Side-chain changes in a nanobody against a Nocardia stercoris protein

The target is a DUF385 domain-containing protein from Nocardia stercoris: MRIQRAANWVVTRLLRSPLAGGPGRSLILLHVVGRKSGKKYDVPVAYVRDGDELVIGSPFGWMRNLRTGEPLAVHYLGRPHTADVVVHTAADAVAADYTVICRGNKQFASFNNIRLDATGNPDTGDLRAAWELGARSARLRIR

The starting nanobody, numbered sequentially along its chain, is: QVQLVESGGGLVQPGRSLRLSCAASGYITSHFEMAWYRQAPGKQRELVASILGNDFTDYADSVKGRFTISRDNGKNTVYLQMNSLKPEDTAVYYCNVSFLEYWGQGTQVTVSS

All structures and binding outcomes described here are computed predictions, not measurements.

1. The first candidate makes the change F56Y in the binder's CDR2, where Phe56 lies against target Val32, Gly34, Tyr41, Gly61, Trp62 and Asn65. The model suggests that F56Y leaves affinity lower than before. No reliable pose emerges, so it is unclear why the added hydroxyl is unwelcome in this setting. The starting sequence remains the working design.

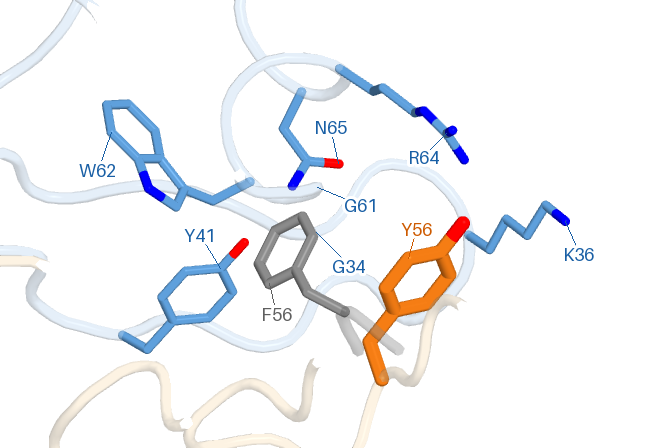
F56Y near target Tyr41, Gly61, Trp62 and Asn65, with the old side chain gray, the new one orange and target residues blue. Here and below, any dashes link polar atoms that lie close in one sampled model; some don't hold up in repeat predictions, and the text doesn't count them.

2. D55P replaces a CDR2 aspartate that touches target Gly34 and hydrogen bonds with Lys36, Ser37 and Tyr41. Owing to D55P, the complex is predicted to weaken, and the change is dropped. The candidate has no dependable pose, but proline cannot make the aspartate's side-chain hydrogen bonds, a plausible cost.

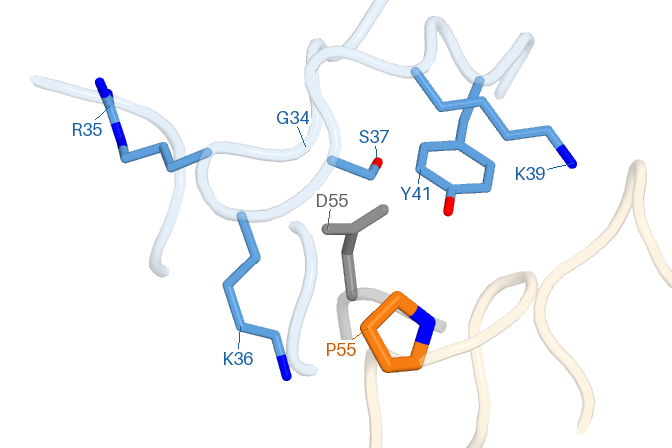
D55P laid onto the earlier design's pose, near target Lys36, Ser37 and Tyr41.

3. A35M/D58E/N96W alters all three binder CDRs. Ala35 touches target Phe60, Asp58 forms a salt bridge with target Arg64, and Asn96 meets target Phe111. The likely effect is that binding gets weaker, so none is kept. Larger side chains may crowd the interface, but the pose is uncertain and no single change can be blamed.

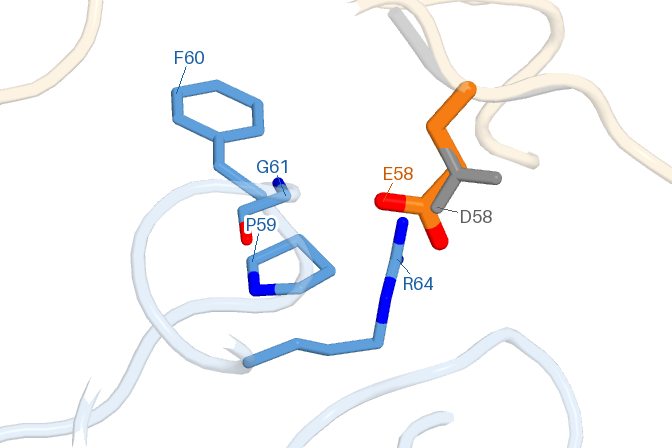
D58E laid onto the earlier design's pose, near target Phe60, Gly61 and Arg64.

4. D58W changes only the CDR2 aspartate paired with target Arg64. The model suggests that affinity stays about where it was, and Asp58 is retained. The tryptophan merely grazes target Pro59, Gly61 and Leu133. The salt bridge therefore seems dispensable, though a new backbone hydrogen bond from binder Arg45 to target Asn113 may compensate.

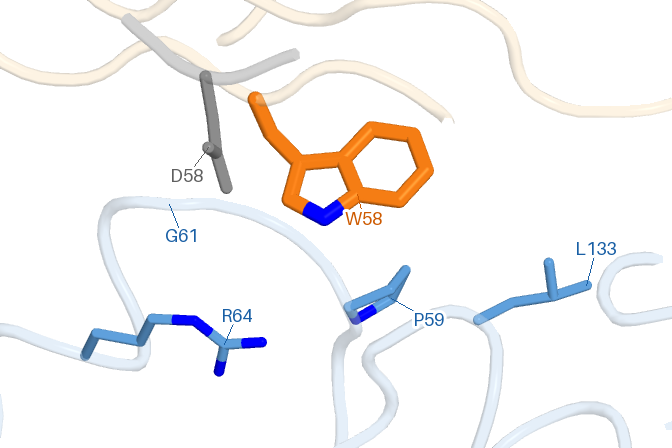
D58W near target Pro59, Gly61, Arg64 and Leu133.

5. L52K puts a positive charge in CDR2, where leucine rests on Tyr41 of a target strand. With L52K, the modelled complex weakens, and the leucine stays. No placement can be trusted, but a charged group probably suits this aromatic surface less well than a compact hydrocarbon.

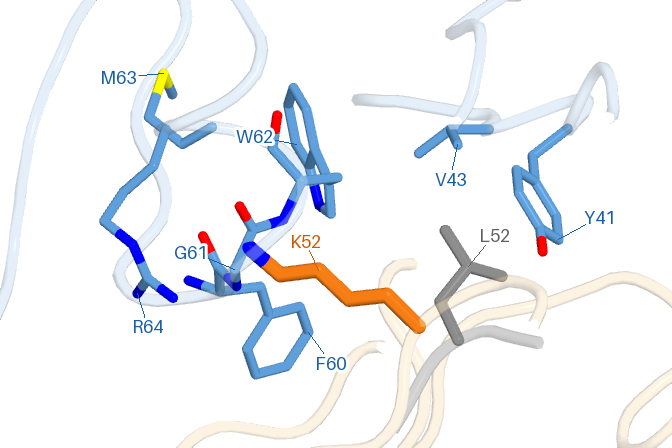
L52K laid onto the earlier design's pose, near target Tyr41, Val43 and Trp62.

6. E33Q removes a charge from CDR1. Glu33 packs against target Phe60 and Trp62 and hydrogen bonds to Trp62 and the Gly61 backbone. The likely effect is that binding gets much stronger, and this candidate becomes the working design. Gln33 keeps only the Phe60 contact, while binder Leu52 now reaches Trp62. Burying a neutral amide among aromatic rings probably costs less than burying a carboxylate, even with fewer hydrogen bonds.

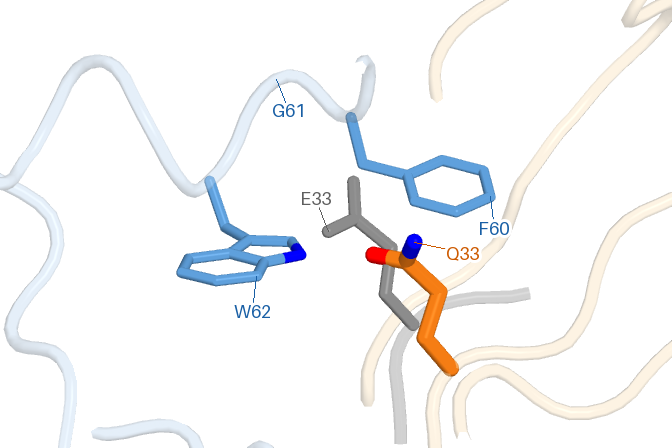
E33Q near target Phe60, Gly61 and Trp62.

7. E101F changes a CDR3 glutamate lying against Gln107 and Phe111 on a target helix. The model suggests that E101F leaves affinity higher than before, so it joins the working design. The binder shifts, and Phe101 adds target Ala46 and Phe108 to those contacts. A ring plausibly fits this largely nonpolar patch better than an acid does.

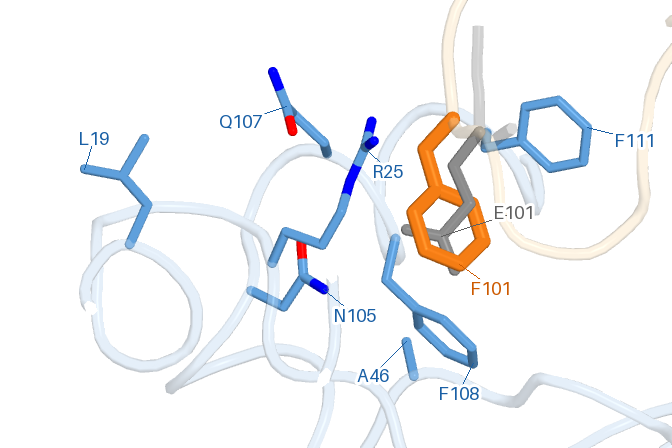
E101F near target Ala46, Gln107, Phe108 and Phe111.

8. F32L shrinks a CDR1 residue that touches target Val11 and Pro44. The complex is expected to stay about as stable as before, and Phe32 is retained. In a shifted pose, leucine loses Val11 but keeps Pro44, suggesting that a smaller nonpolar side chain is enough here.

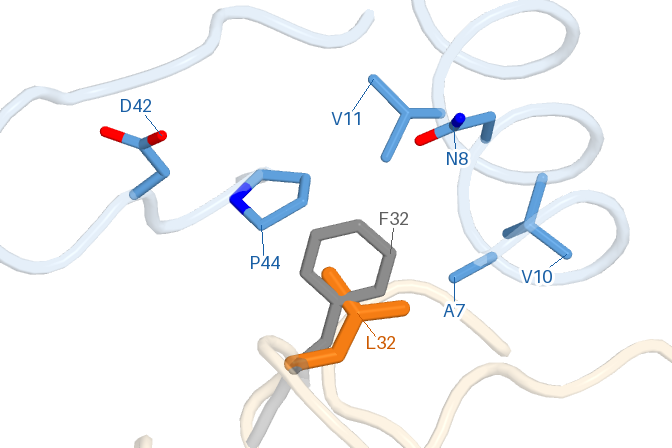
F32L near target Val11 and Pro44.

9. L52N alters the CDR2 leucine, which now contacts target Tyr41, Val43 and Trp62. The likely effect is that binding gets much weaker, and the change is discarded. The model finds no convincing pose. Together with the lysine result, this suggests that the site needs a hydrophobic side chain.

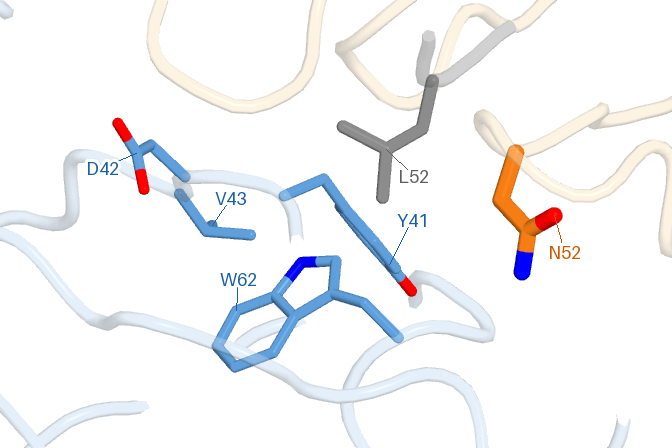
L52N near target Tyr41, Val43 and Trp62.

10. F101H swaps the CDR3 ring that meets target Ala46, Gln107, Phe108 and Phe111. The model suggests that affinity is essentially unchanged, so Phe101 stays. The pose moves, and histidine keeps all these contacts except Ala46. A flat ring against the helix may matter more than strong hydrophobicity.

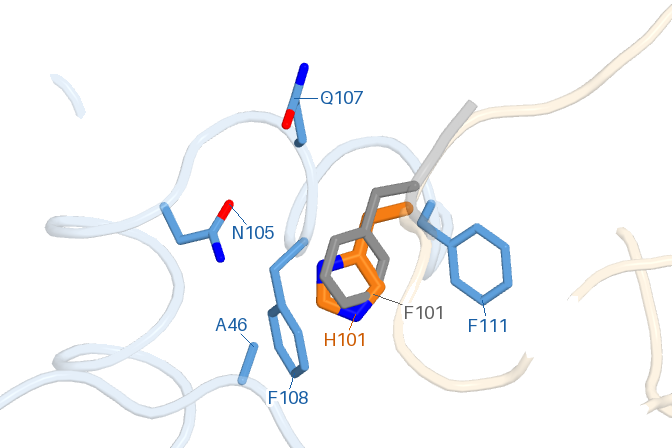
F101H near target Ala46, Gln107, Phe108 and Phe111.

11. Q33Y enlarges the CDR1 glutamine, which in the working design touches target Phe60 and hydrogen bonds to Trp62. Owing to Q33Y, the complex is predicted to weaken sharply, and Gln33 is kept. Tyrosine packs against both rings and bonds to the target's Gly61 backbone, but the binder shifts. Its Leu52 loses target Val43 and Trp62, and its Asp55 loses a salt bridge to target Lys39. The extra bulk seems to displace useful neighbors.

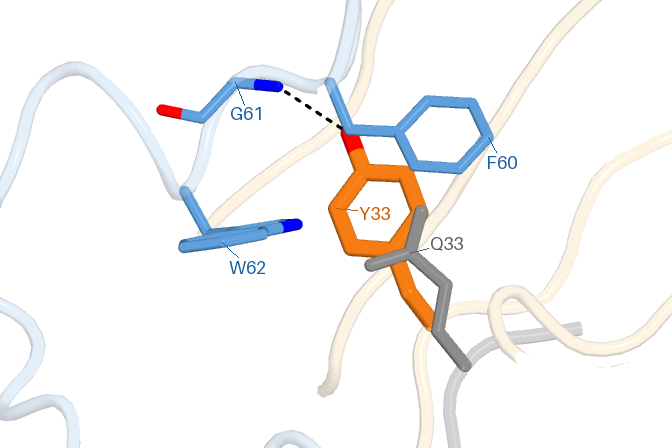
Q33Y near target Phe60, Gly61 and Trp62.

12. G53Y adds a large side chain in CDR2, where glycine only brushes target Tyr41. The likely effect is that binding gets far weaker, so the glycine stays. Without a credible pose the cause is uncertain: there may be no room for a ring, or the loop may need glycine's backbone freedom.

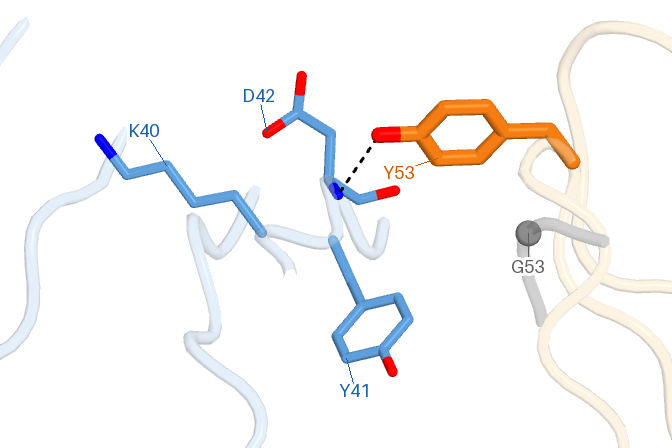
G53Y near target Lys40, Tyr41 and Asp42.

13. F99P replaces a CDR3 phenylalanine resting on target Leu27 and Pro44. The model suggests that F99P raises affinity, and it is carried forward. Proline keeps both contacts and adds target Val45. As the binder resettles, its His31 gains a hydrogen bond to the target's Asp42 backbone, while its Gln33 loses the one to Trp62. A compact, rigid residue may help the binder seat against the target's strands.

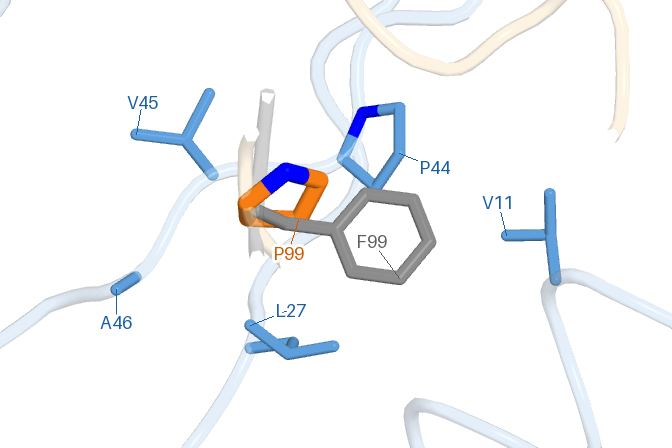
F99P near target Leu27, Pro44 and Val45.

14. S30E/F56Y/Y102K makes one change in each binder CDR. Ser30 has no lasting contact, Phe56 lies against target Tyr41, Gly61 and Trp62, and Tyr102 skims target Phe111. With these changes, the modelled complex strengthens, and all three enter the working design. Glu30 and Lys102 make little or no contact, whereas Tyr56 keeps the packing and adds hydrogen bonds to target Asn65 and the Gly61 backbone. Those bonds could explain the gain, but the changes are not separated, and F56Y alone fared worse in the starting sequence. Its value may depend on the surrounding residues and pose.

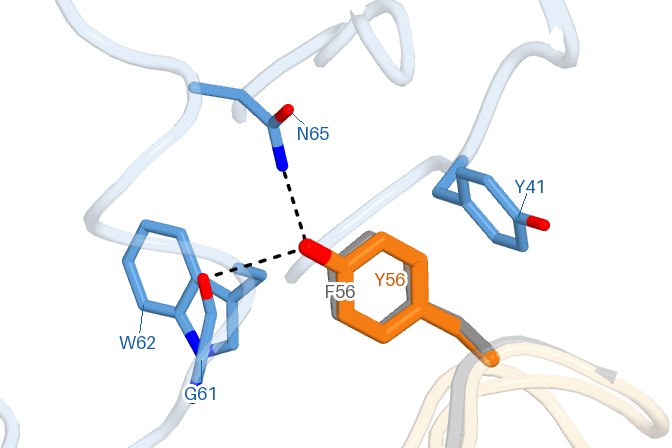
F56Y near target Tyr41, Gly61, Trp62 and Asn65.

15. D55G removes the CDR2 side chain that now forms a salt bridge with target Lys39 and a hydrogen bond with target Tyr41. The likely effect is that binding gets much weaker, and Asp55 is kept. Glycine makes no stable contact, and binder His31 and Leu100 lose hydrogen bonds too. As the proline variant also suggests, the aspartate's polar contacts probably anchor this loop.

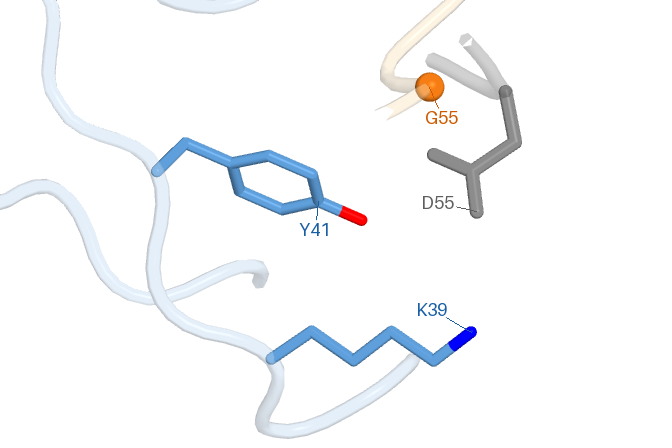
D55G near target Lys39 and Tyr41.

16. P99M puts a flexible side chain in CDR3, where proline sits on target Leu27 and Pro44. The model suggests that affinity falls far below that of the working design, which keeps Pro99. Methionine touches the same residues, but the pose shifts and the backbone of binder Leu100 loses its hydrogen bond to target Gln107. Proline's contribution may lie in shaping the loop.

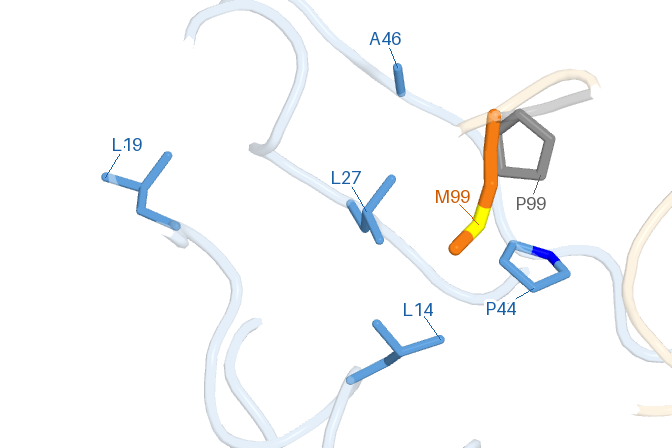
P99M near target Leu27 and Pro44.

17. P99F restores the original CDR3 residue in place of the proline on target Leu27 and Pro44. Owing to P99F, the complex is expected to weaken, and the reversal is dropped. Phenylalanine keeps both contacts, yet the binder moves, losing the hydrogen bonds from its Leu100 to target Gln107 and its His31 to target Asp42. Loop geometry again appears to outweigh nonpolar bulk.

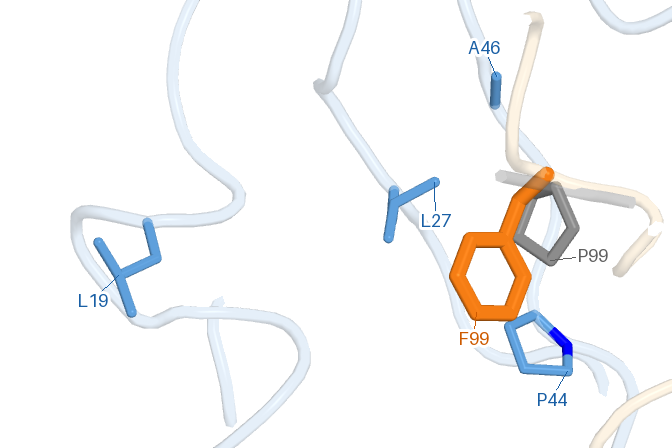
P99F near target Leu27 and Pro44.

18. Y56K replaces the CDR2 tyrosine that packs against target Tyr41, Gly61 and Trp62 and hydrogen bonds to Gly61 and Asn65. The likely effect is that binding gets far weaker, so Tyr56 stays. Lysine retains only the Tyr41 contact, and binder Asp55 loses its hydrogen bond to that residue. A flexible, charged chain apparently cannot replace the ring.

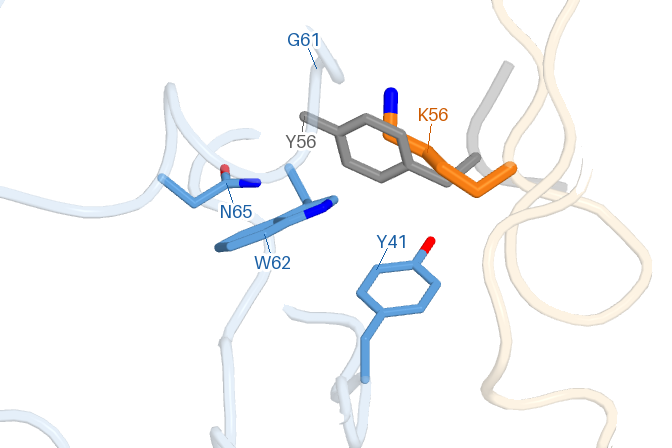
Y56K near target Tyr41, Gly61, Trp62 and Asn65.

The best design overall is candidate 14, carrying S30E/E33Q/F56Y/F99P/E101F/Y102K. It has a confidently modelled interface and is predicted to bind far better than the start. Its sequence is: QVQLVESGGGLVQPGRSLRLSCAASGYITEHFQMAWYRQAPGKQRELVASILGNDYTDYADSVKGRFTISRDNGKNTVYLQMNSLKPEDTAVYYCNVSPLFKWGQGTQVTVSS

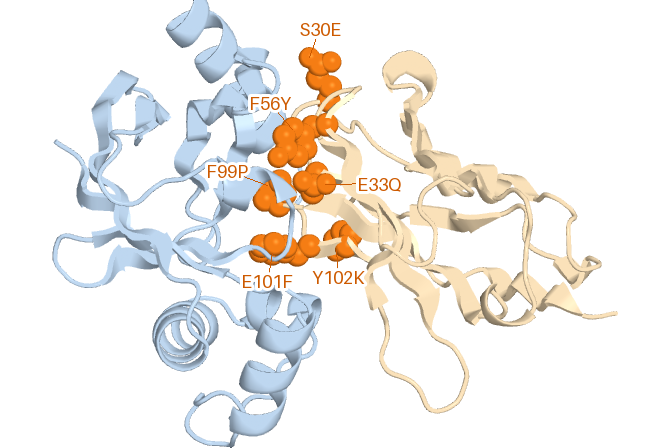
The whole final complex, with the target pale blue, the binder pale orange and side chains that differ from the start as orange spheres.

For this target, the predictions favor covering its aromatic patches with well-fitted, uncharged side chains and placing polar anchors beside them. Around target Phe60, which binder Ala35, Tyr37, Leu47 and Ser50 also touch, binder position 33 does best with neutral glutamine. Near target Tyr41 and Trp62, the binder needs hydrophobic Leu52, small Gly53, acidic Asp55 facing target Lys39, and a ring at 56, with tyrosine supplying hydrogen bonds in the final setting. In CDR3, the models prefer proline at 99 against target Leu27 and Pro44, and phenylalanine or histidine at 101 against target Phe108 and Phe111.

Binder positions 32 and 58 appear more tolerant. The predictions argue against an acid at 33 or 101, tyrosine at 33 or 53, polar residues at 52, lysine at 56, removal of Asp55 and larger residues at 99. Extra local contacts are not expected to help when they pull the rest of the interface out of place.